# A helical minibinder against a corrinoid adenosyltransferase

A phenylalanine on a surface loop is the landmark of this site on a corrinoid adenosyltransferase from a Flavobacteriaceae bacterium. It belongs to an aromatic patch that adjoins helices rich in charged residues. All structures and changes in binding described here come from computation, not measurement.

Target sequence: MSKKVYTRKGDDGSTFLLDGQRVSKDHIRIEILGDLDELNSWLGFINSDGLGSLHTTFIIHLQKALFNMGASIACTNSQKADEFLKNWHALPEEMENEMDRLSESLNELQWFILPTGNTTISGIHVSRAICRRTERKIAQFAKEDNINPVIQVIINRLSDYLFVLARHIHFKMGVPETPWNSQ

Starting binder: MMNEELKLYEERHPEEFKEMRKRLEELKEKGELTAESIHKVVMEVHKDSGVSQNEQQAAFDSAVPLLA

A model of the two together, with the target as the first chain:
Amino acid sequence: MSKKVYTRKGDDGSTFLLDGQRVSKDHIRIEILGDLDELNSWLGFINSDGLGSLHTTFIIHLQKALFNMGASIACTNSQKADEFLKNWHALPEEMENEMDRLSESLNELQWFILPTGNTTISGIHVSRAICRRTERKIAQFAKEDNINPVIQVIINRLSDYLFVLARHIHFKMGVPETPWNSQ
Amino acid sequence: MMNEELKLYEERHPEEFKEMRKRLEELKEKGELTAESIHKVVMEVHKDSGVSQNEQQAAFDSAVPLLA
């Protein structure tokens, strides 16, 4: 039985852009996995201080989802990739329900705000920024890979959830929001 | 020029993006583009749009560098 030297397929057919430069599908996949790991770590960071027990449980739930999303994206077998997500199809609705609940105490946003307040609030906004960066890469990846569509829905909804969570934490902790034009 | 944030926004919300670009370009040509006028345009374009507060905030944050 002869040994085959693996010849990479798709390297010359990939159309992924990162910072305006063409990159391979394997490269963009690695970048997404790194972003998900970073995001998960920041969710752990914000969870370590003062969110309250209900928020803590939901954050851990989100962290488990991020782990399974990463496993799914890393997996080249589509059936196995979908298996990692089998218990996560309801998560977008769960996040929507949480946002509705958190928003009950919030006024309509009158001004765009700076992403600041205290350590927890700032960490939530860092998480939100990473989440949006991850979403951009996933959107590009999904154009040329048949990933489970729930992944895009989860990452899109997660950035919205984090914004609402930050505003709720301002309210709960009595930390005023800082309008972009504050003195 | 358009950053990666605005590219994804345009893909998701093409009508809001088109209207914002039009109004902001008009203000710039008149010498009336300021952080306050950008704020007003972004808020007005998104009134009753269904675009989340998070995405509206991101649109504003992405538009401010146009002052440069």

The binder has 68 residues, so any residue numbered above 100 is the target's. Helices 3 and 4 of the binder meet the landmark, Phe112, and its neighbours Trp111 and Trp180, while helix 1 lies against Arg132, Glu135 and Arg136. Each design is compared with the reference, the best design up to that point.

## Helix 4 beside the aromatic loop

The Q57E variant is predicted to bind less strongly. Gln57 packs against Phe112, Ile113 and Phe163 and hydrogen-bonds to the Ile113 backbone. Glutamate keeps the shape but cannot donate a hydrogen bond, and its charge may be costly among these nonpolar groups. The variant has no reliably modelled pose, so this explanation is tentative.

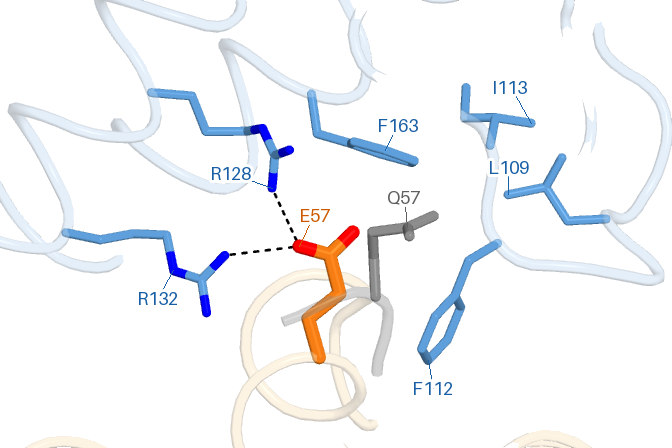
Q57E near Phe112, Ile113 and Phe163, with the old side chain gray, the new one orange and target residues blue. Dashes in these pictures mark polar contacts in a single prediction; the discussion ignores those that don't recur across predictions.

Consider Q56N with A58L: predicted affinity falls. Asn56 still meets Phe112, and Leu58 rests on Arg132, which alanine only grazes. However, Glu5 loses its salt bridges to Arg132 and Arg136, and His39 its hydrogen bond to the Phe112 backbone. Either mutation could be shifting the binder.

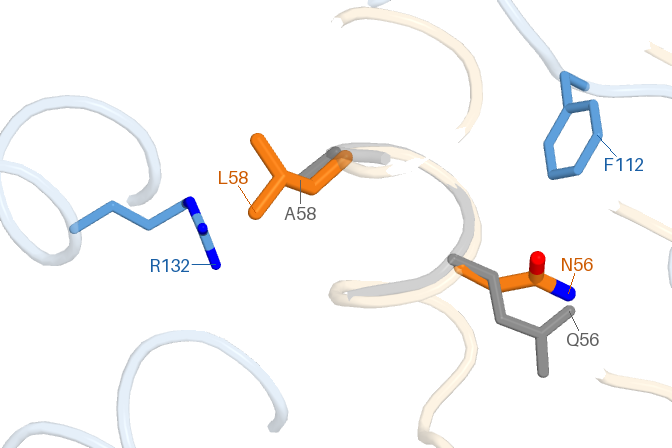
Q56N and A58L with Phe112 and Arg132.

## Helices 1 and 3

In silico, R12K looks like an upgrade. Lysine keeps the salt bridge to Glu135 and adds a hydrogen bond to Asn156, despite coming near the positive Arg132. Elsewhere, Asn54 engages Arg128 more closely and Glu55 pairs with Arg132. The smaller charged tip may simply fit this spot better. R12K enters the reference.

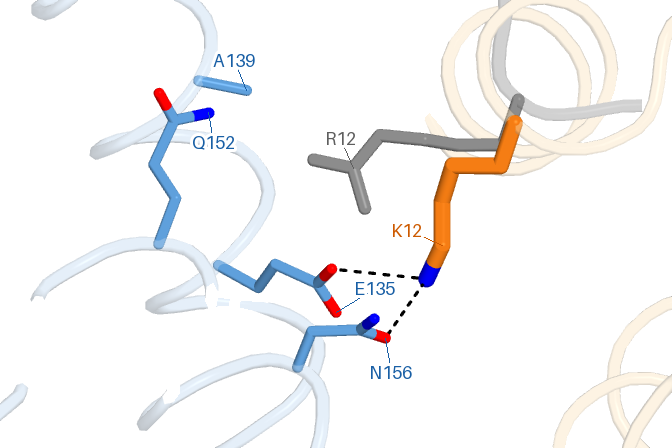
R12K with Glu135 and Asn156.

With H39N and A68Q, the modelled interaction is reinforced. His39 packs on Trp111 and Phe112 and bonds to the Phe112 backbone. The compact asparagine amide keeps that bond and the Trp111 contact, and also reaches the Gln110 backbone. Glu36 now meets Trp111 and Met43 meets Leu109, though Asn54 loosens against Arg128. Residue 68 makes no lasting contact, so H39N is the likelier cause, but it is not tested alone. Both mutations are kept.

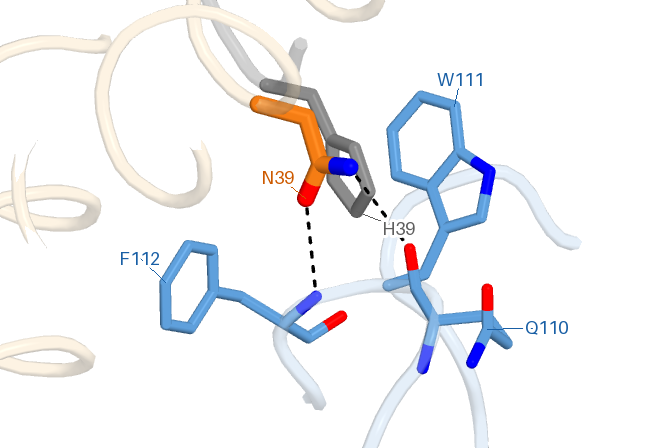
H39N with Gln110, Trp111 and Phe112.

The design carrying E10W and A35M is predicted to bind more weakly. Position 10 stays off the target, while Met35 adds Trp111 to the Trp180 contact that alanine already makes. The contacts do not explain the loss.

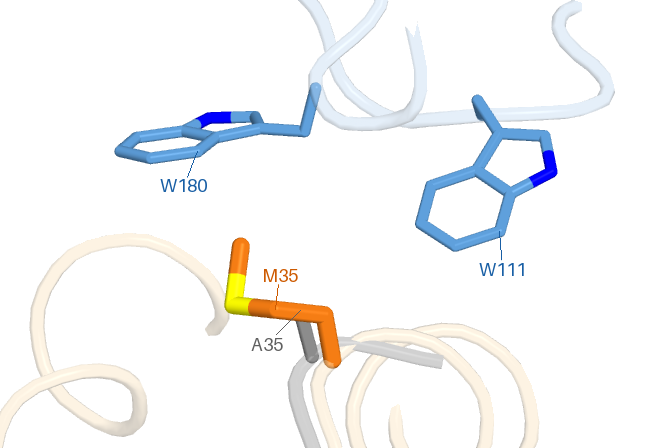
A35M with Trp111 and Trp180.

E4D leaves predicted affinity about where it was. Either acid only brushes Arg136, so shortening the side chain presumably gives up little.

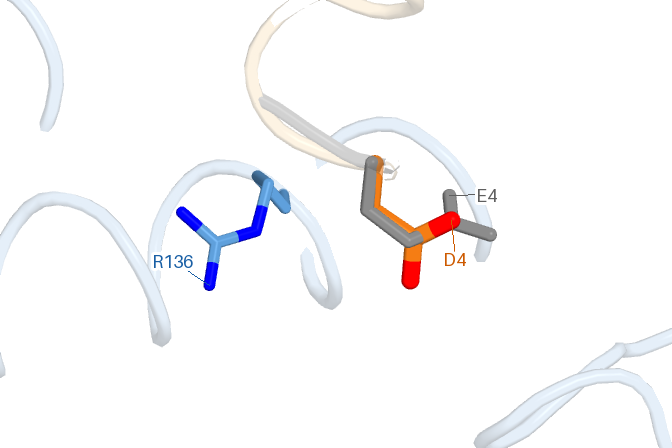
E4D with Arg136.

Modelled together, E36V and Q56V look like a large downgrade. Valine at 36 loses the glutamate's contact with Trp111. Val56 still touches Phe112, but Asn39 no longer bonds to that residue's backbone. Short, branched valines may reach the rings poorly, and they are mediocre helix formers. Both designs that replace Gln56 lose this backbone bond, although each carries a second mutation.

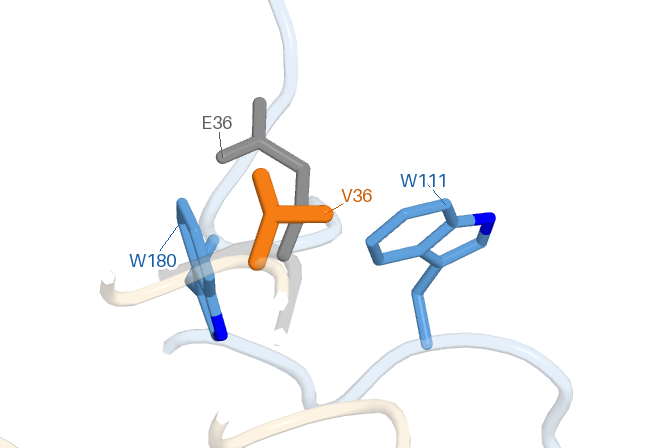
E36V with Trp111 and Trp180.

## From the aromatic patch to Arg128 and Arg167

F60L undermines the computed interaction. Leucine still contacts Phe112 and Trp180, but Gln57 slips off Ile113, and new packing of Asn54 on Arg128 does not compensate. A broad, flat ring probably fills the space by these aromatics better.

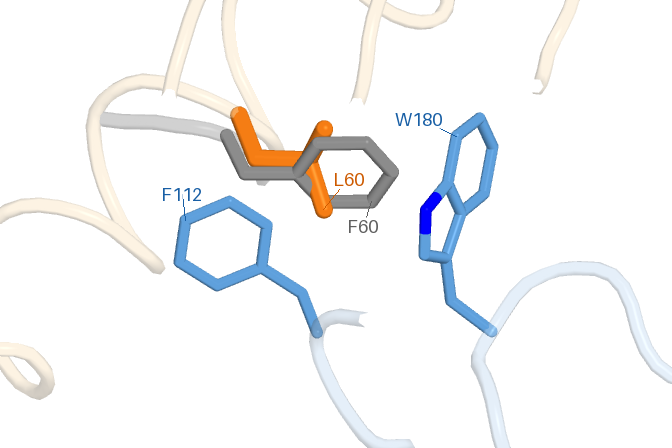
F60L with Phe112 and Trp180.

The K7W and N54Q variant is expected to bind about as strongly as the reference. Trp7 reaches Arg136, where lysine has no steady contact. Gln54 keeps the asparagine's hydrogen bonds to Ser159 and Asp160, trades the one to Arg128 for Arg132, and packs on both arginines. Either amide seems acceptable here, unless the mutations offset each other. Neither is kept.

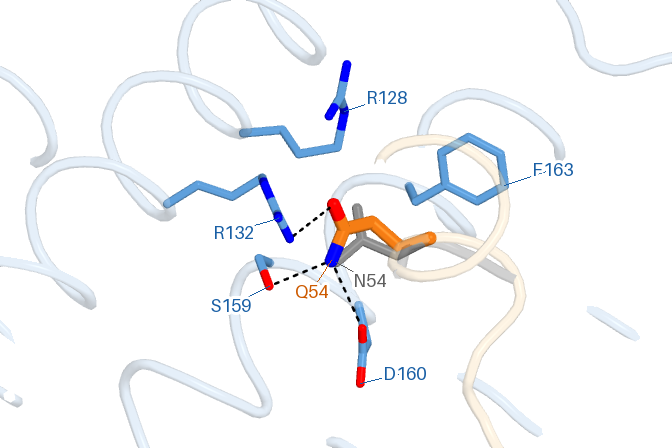
N54Q with Arg128, Arg132, Ser159 and Asp160.

Take L8F with Q53E: predicted affinity rises. Phe8 covers Glu135 and Arg136 as leucine does, and extends to Ala139. Glu53 retains the glutamine's packing on Leu109 and Phe163, adding a salt bridge to Arg167 and a hydrogen bond to the Leu109 backbone. Asn54 also tightens against Arg128 and Ser159, while Asn39 lets go of Gln110. Fuller packing and charge pairing could each contribute, and both mutations join the reference.

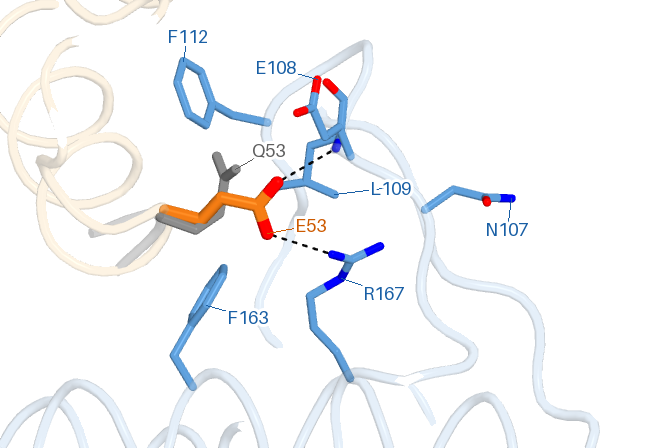
Q53E with Leu109, Phe163 and Arg167.

M43L looks like a wash in the calculation. Methionine lies along the loop from Leu109 to Phe112, whereas leucine touches only Gln110 and Phe112. Asn39 regains its bond to the Gln110 backbone, perhaps balancing the lost packing. Met43 stays.

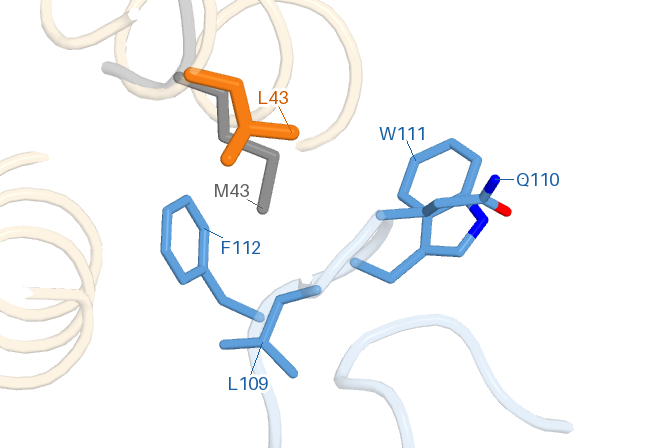
M43L with the loop from Leu109 to Phe112.

With N54D and F60L, the predicted interaction weakens. Asp54 forms salt bridges to Arg128 and Arg132, but the hydrogen bond to Asp160 gives way to a close approach of like charges. Leu60 keeps its aromatic neighbours, while Glu53 loses its bond to Leu109. Since F60L is unfavorable alone, the aspartate cannot be assigned the blame, though it evidently offers no rescue.

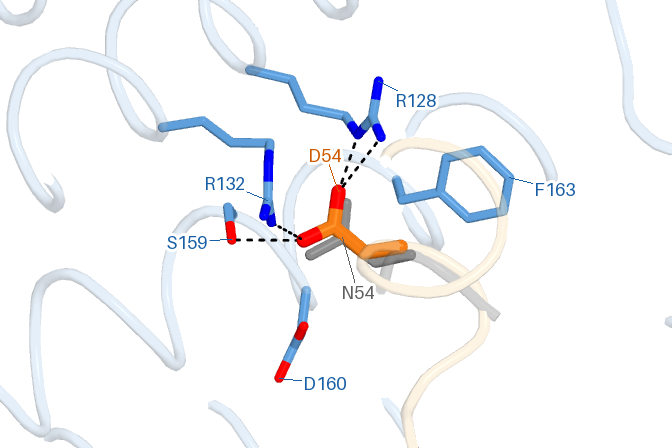
N54D with Arg128, Arg132 and Asp160.

## Outer positions, Met43 and Glu55

The variant with Y9F and D48G is predicted to bind much as the reference does. Neither the helix 1 ring nor the loop residue holds a steady contact with the target, before or after.

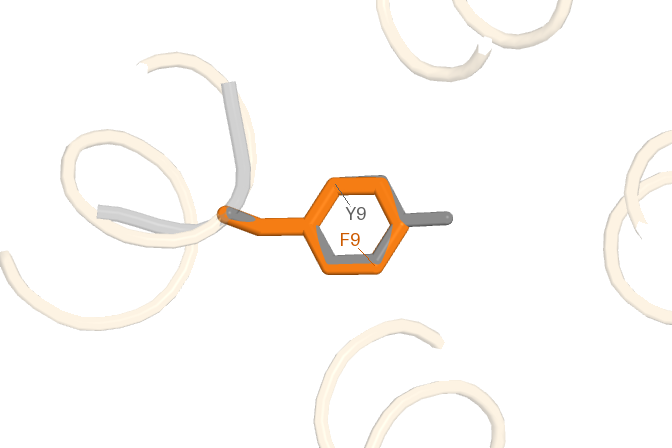
Y9F, with no target residue close enough to draw.

For E10R with M43L, computed affinity is essentially unchanged. Position 10 remains out of contact despite its reversed charge. Leu43 repeats its earlier trade, giving up Leu109 and Trp111 as Asn39 picks up Gln110.

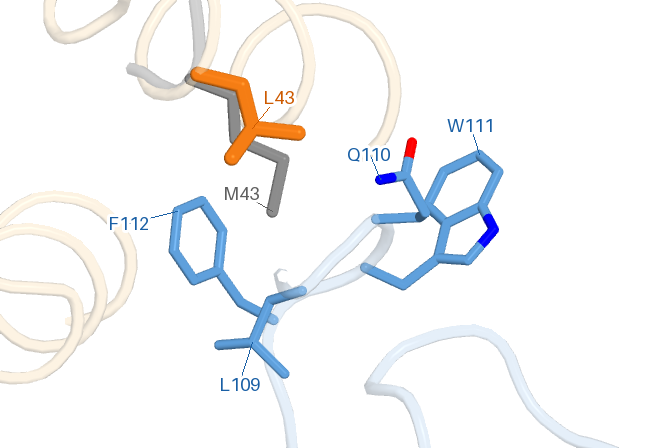
M43L, from the design with E10R, beside Gln110 and Phe112.

Pairing M43L with S62G looks neutral in silico. Leu43 behaves as before, and residue 62 has no lasting target contact. Around Trp180, Val64 moves in while Glu36 loses its packing and Asn39 its hydrogen bond, suggesting that this edge can rearrange cheaply.

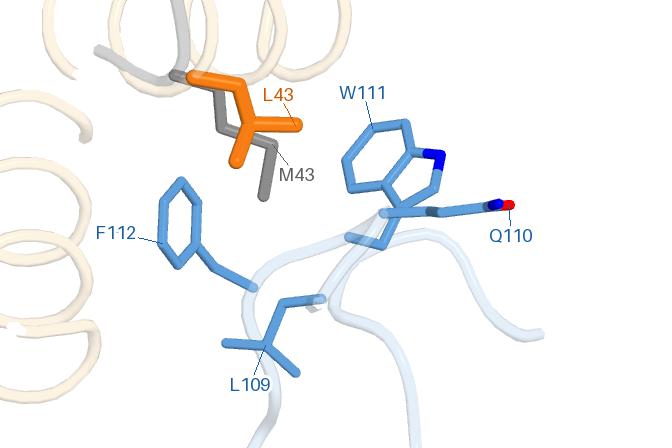
M43L, from the design with S62G, beside Gln110 and Phe112.

Under K7E and E55D, the modelled interaction holds steady. Residue 7 stays clear of the target. The shorter Asp55 keeps the salt bridge to Arg132 and withdraws from Glu135, but remains near Asp160. Asn54 gains a hydrogen bond to Arg132 while Lys12 loses its bond to Asn156, so gains and losses may cancel.

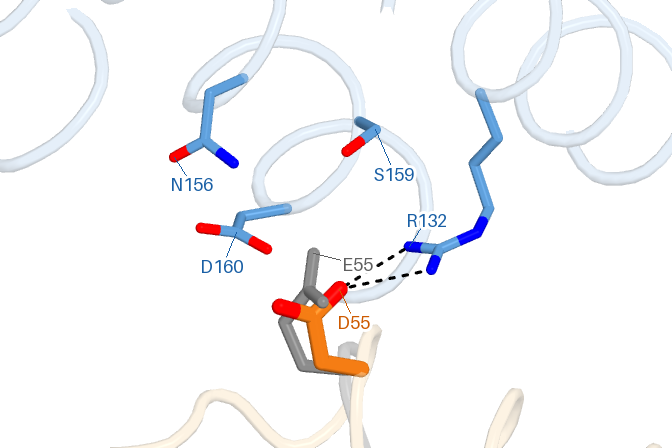
E55D, from the design with K7E, beside Arg132 and Asp160.

The E29A variant is expected to bind about equally well. This helix 2 position makes no steady contact with the target as either residue.

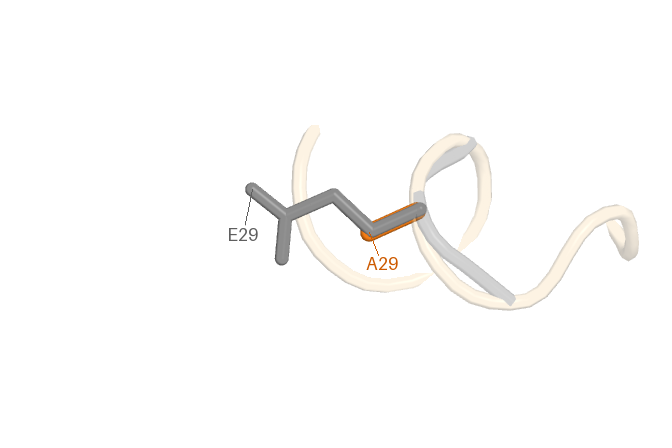
E29A, with no target residue close enough to draw.

Combining E55D with S62G neither raises nor lowers predicted affinity appreciably. Asp55 again pairs with Arg132 and avoids Glu135, and Gly62 stays off the target. Val64 again meets Trp180 as Glu36 and Asn39 lose contacts there. Either acid appears to serve at 55.

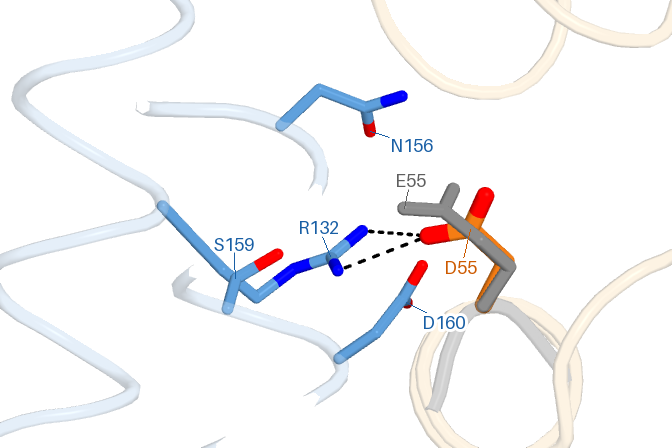
E55D, from the design with S62G, beside Arg132 and Asp160.

## What the site asks of a binder

The best design carries L8F, R12K, H39N, Q53E and A68Q. It is predicted to bind far better than the starting binder, with a confidently modelled interface.

Final binder: MMNEELKFYEEKHPEEFKEMRKRLEELKEKGELTAESINKVVMEVHKDSGVSENEQQAAFDSAVPLLQ

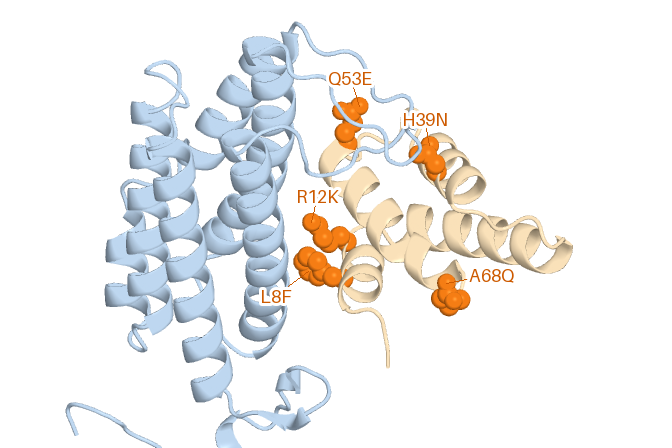
The final complex, with the target pale blue, the binder pale orange and side chains that differ from the start as orange spheres.

At the aromatic patch, the predictions favor a phenylalanine at 60 against Phe112 and Trp180, with neutral amides at 39 and 57 bonding to the loop backbone. Methionine or leucine serves at 43. Ala35, Glu36, Gln56 and Ala58 are best retained, though the evidence for each comes from paired mutations.

On the charged helices, they favor lysine at 12 for Glu135 and Asn156, and the combination of Phe8 over Ala139 with Glu53 beside Arg167. An amide at 54 can bond to a nearby arginine as well as to Ser159 and Asp160, and either acid at 55 pairs with Arg132. Glu5 and Glu11, never varied, supply salt bridges to Arg132, Arg136 and Lys143.

The models argue against an acid at 57, leucine at 60 and, most strongly, valines at 36 and 56 together. Mutations away from the interface mostly change little, and an added contact is not in itself a gain, particularly when the hydrogen bond to the Phe112 backbone is lost along the way.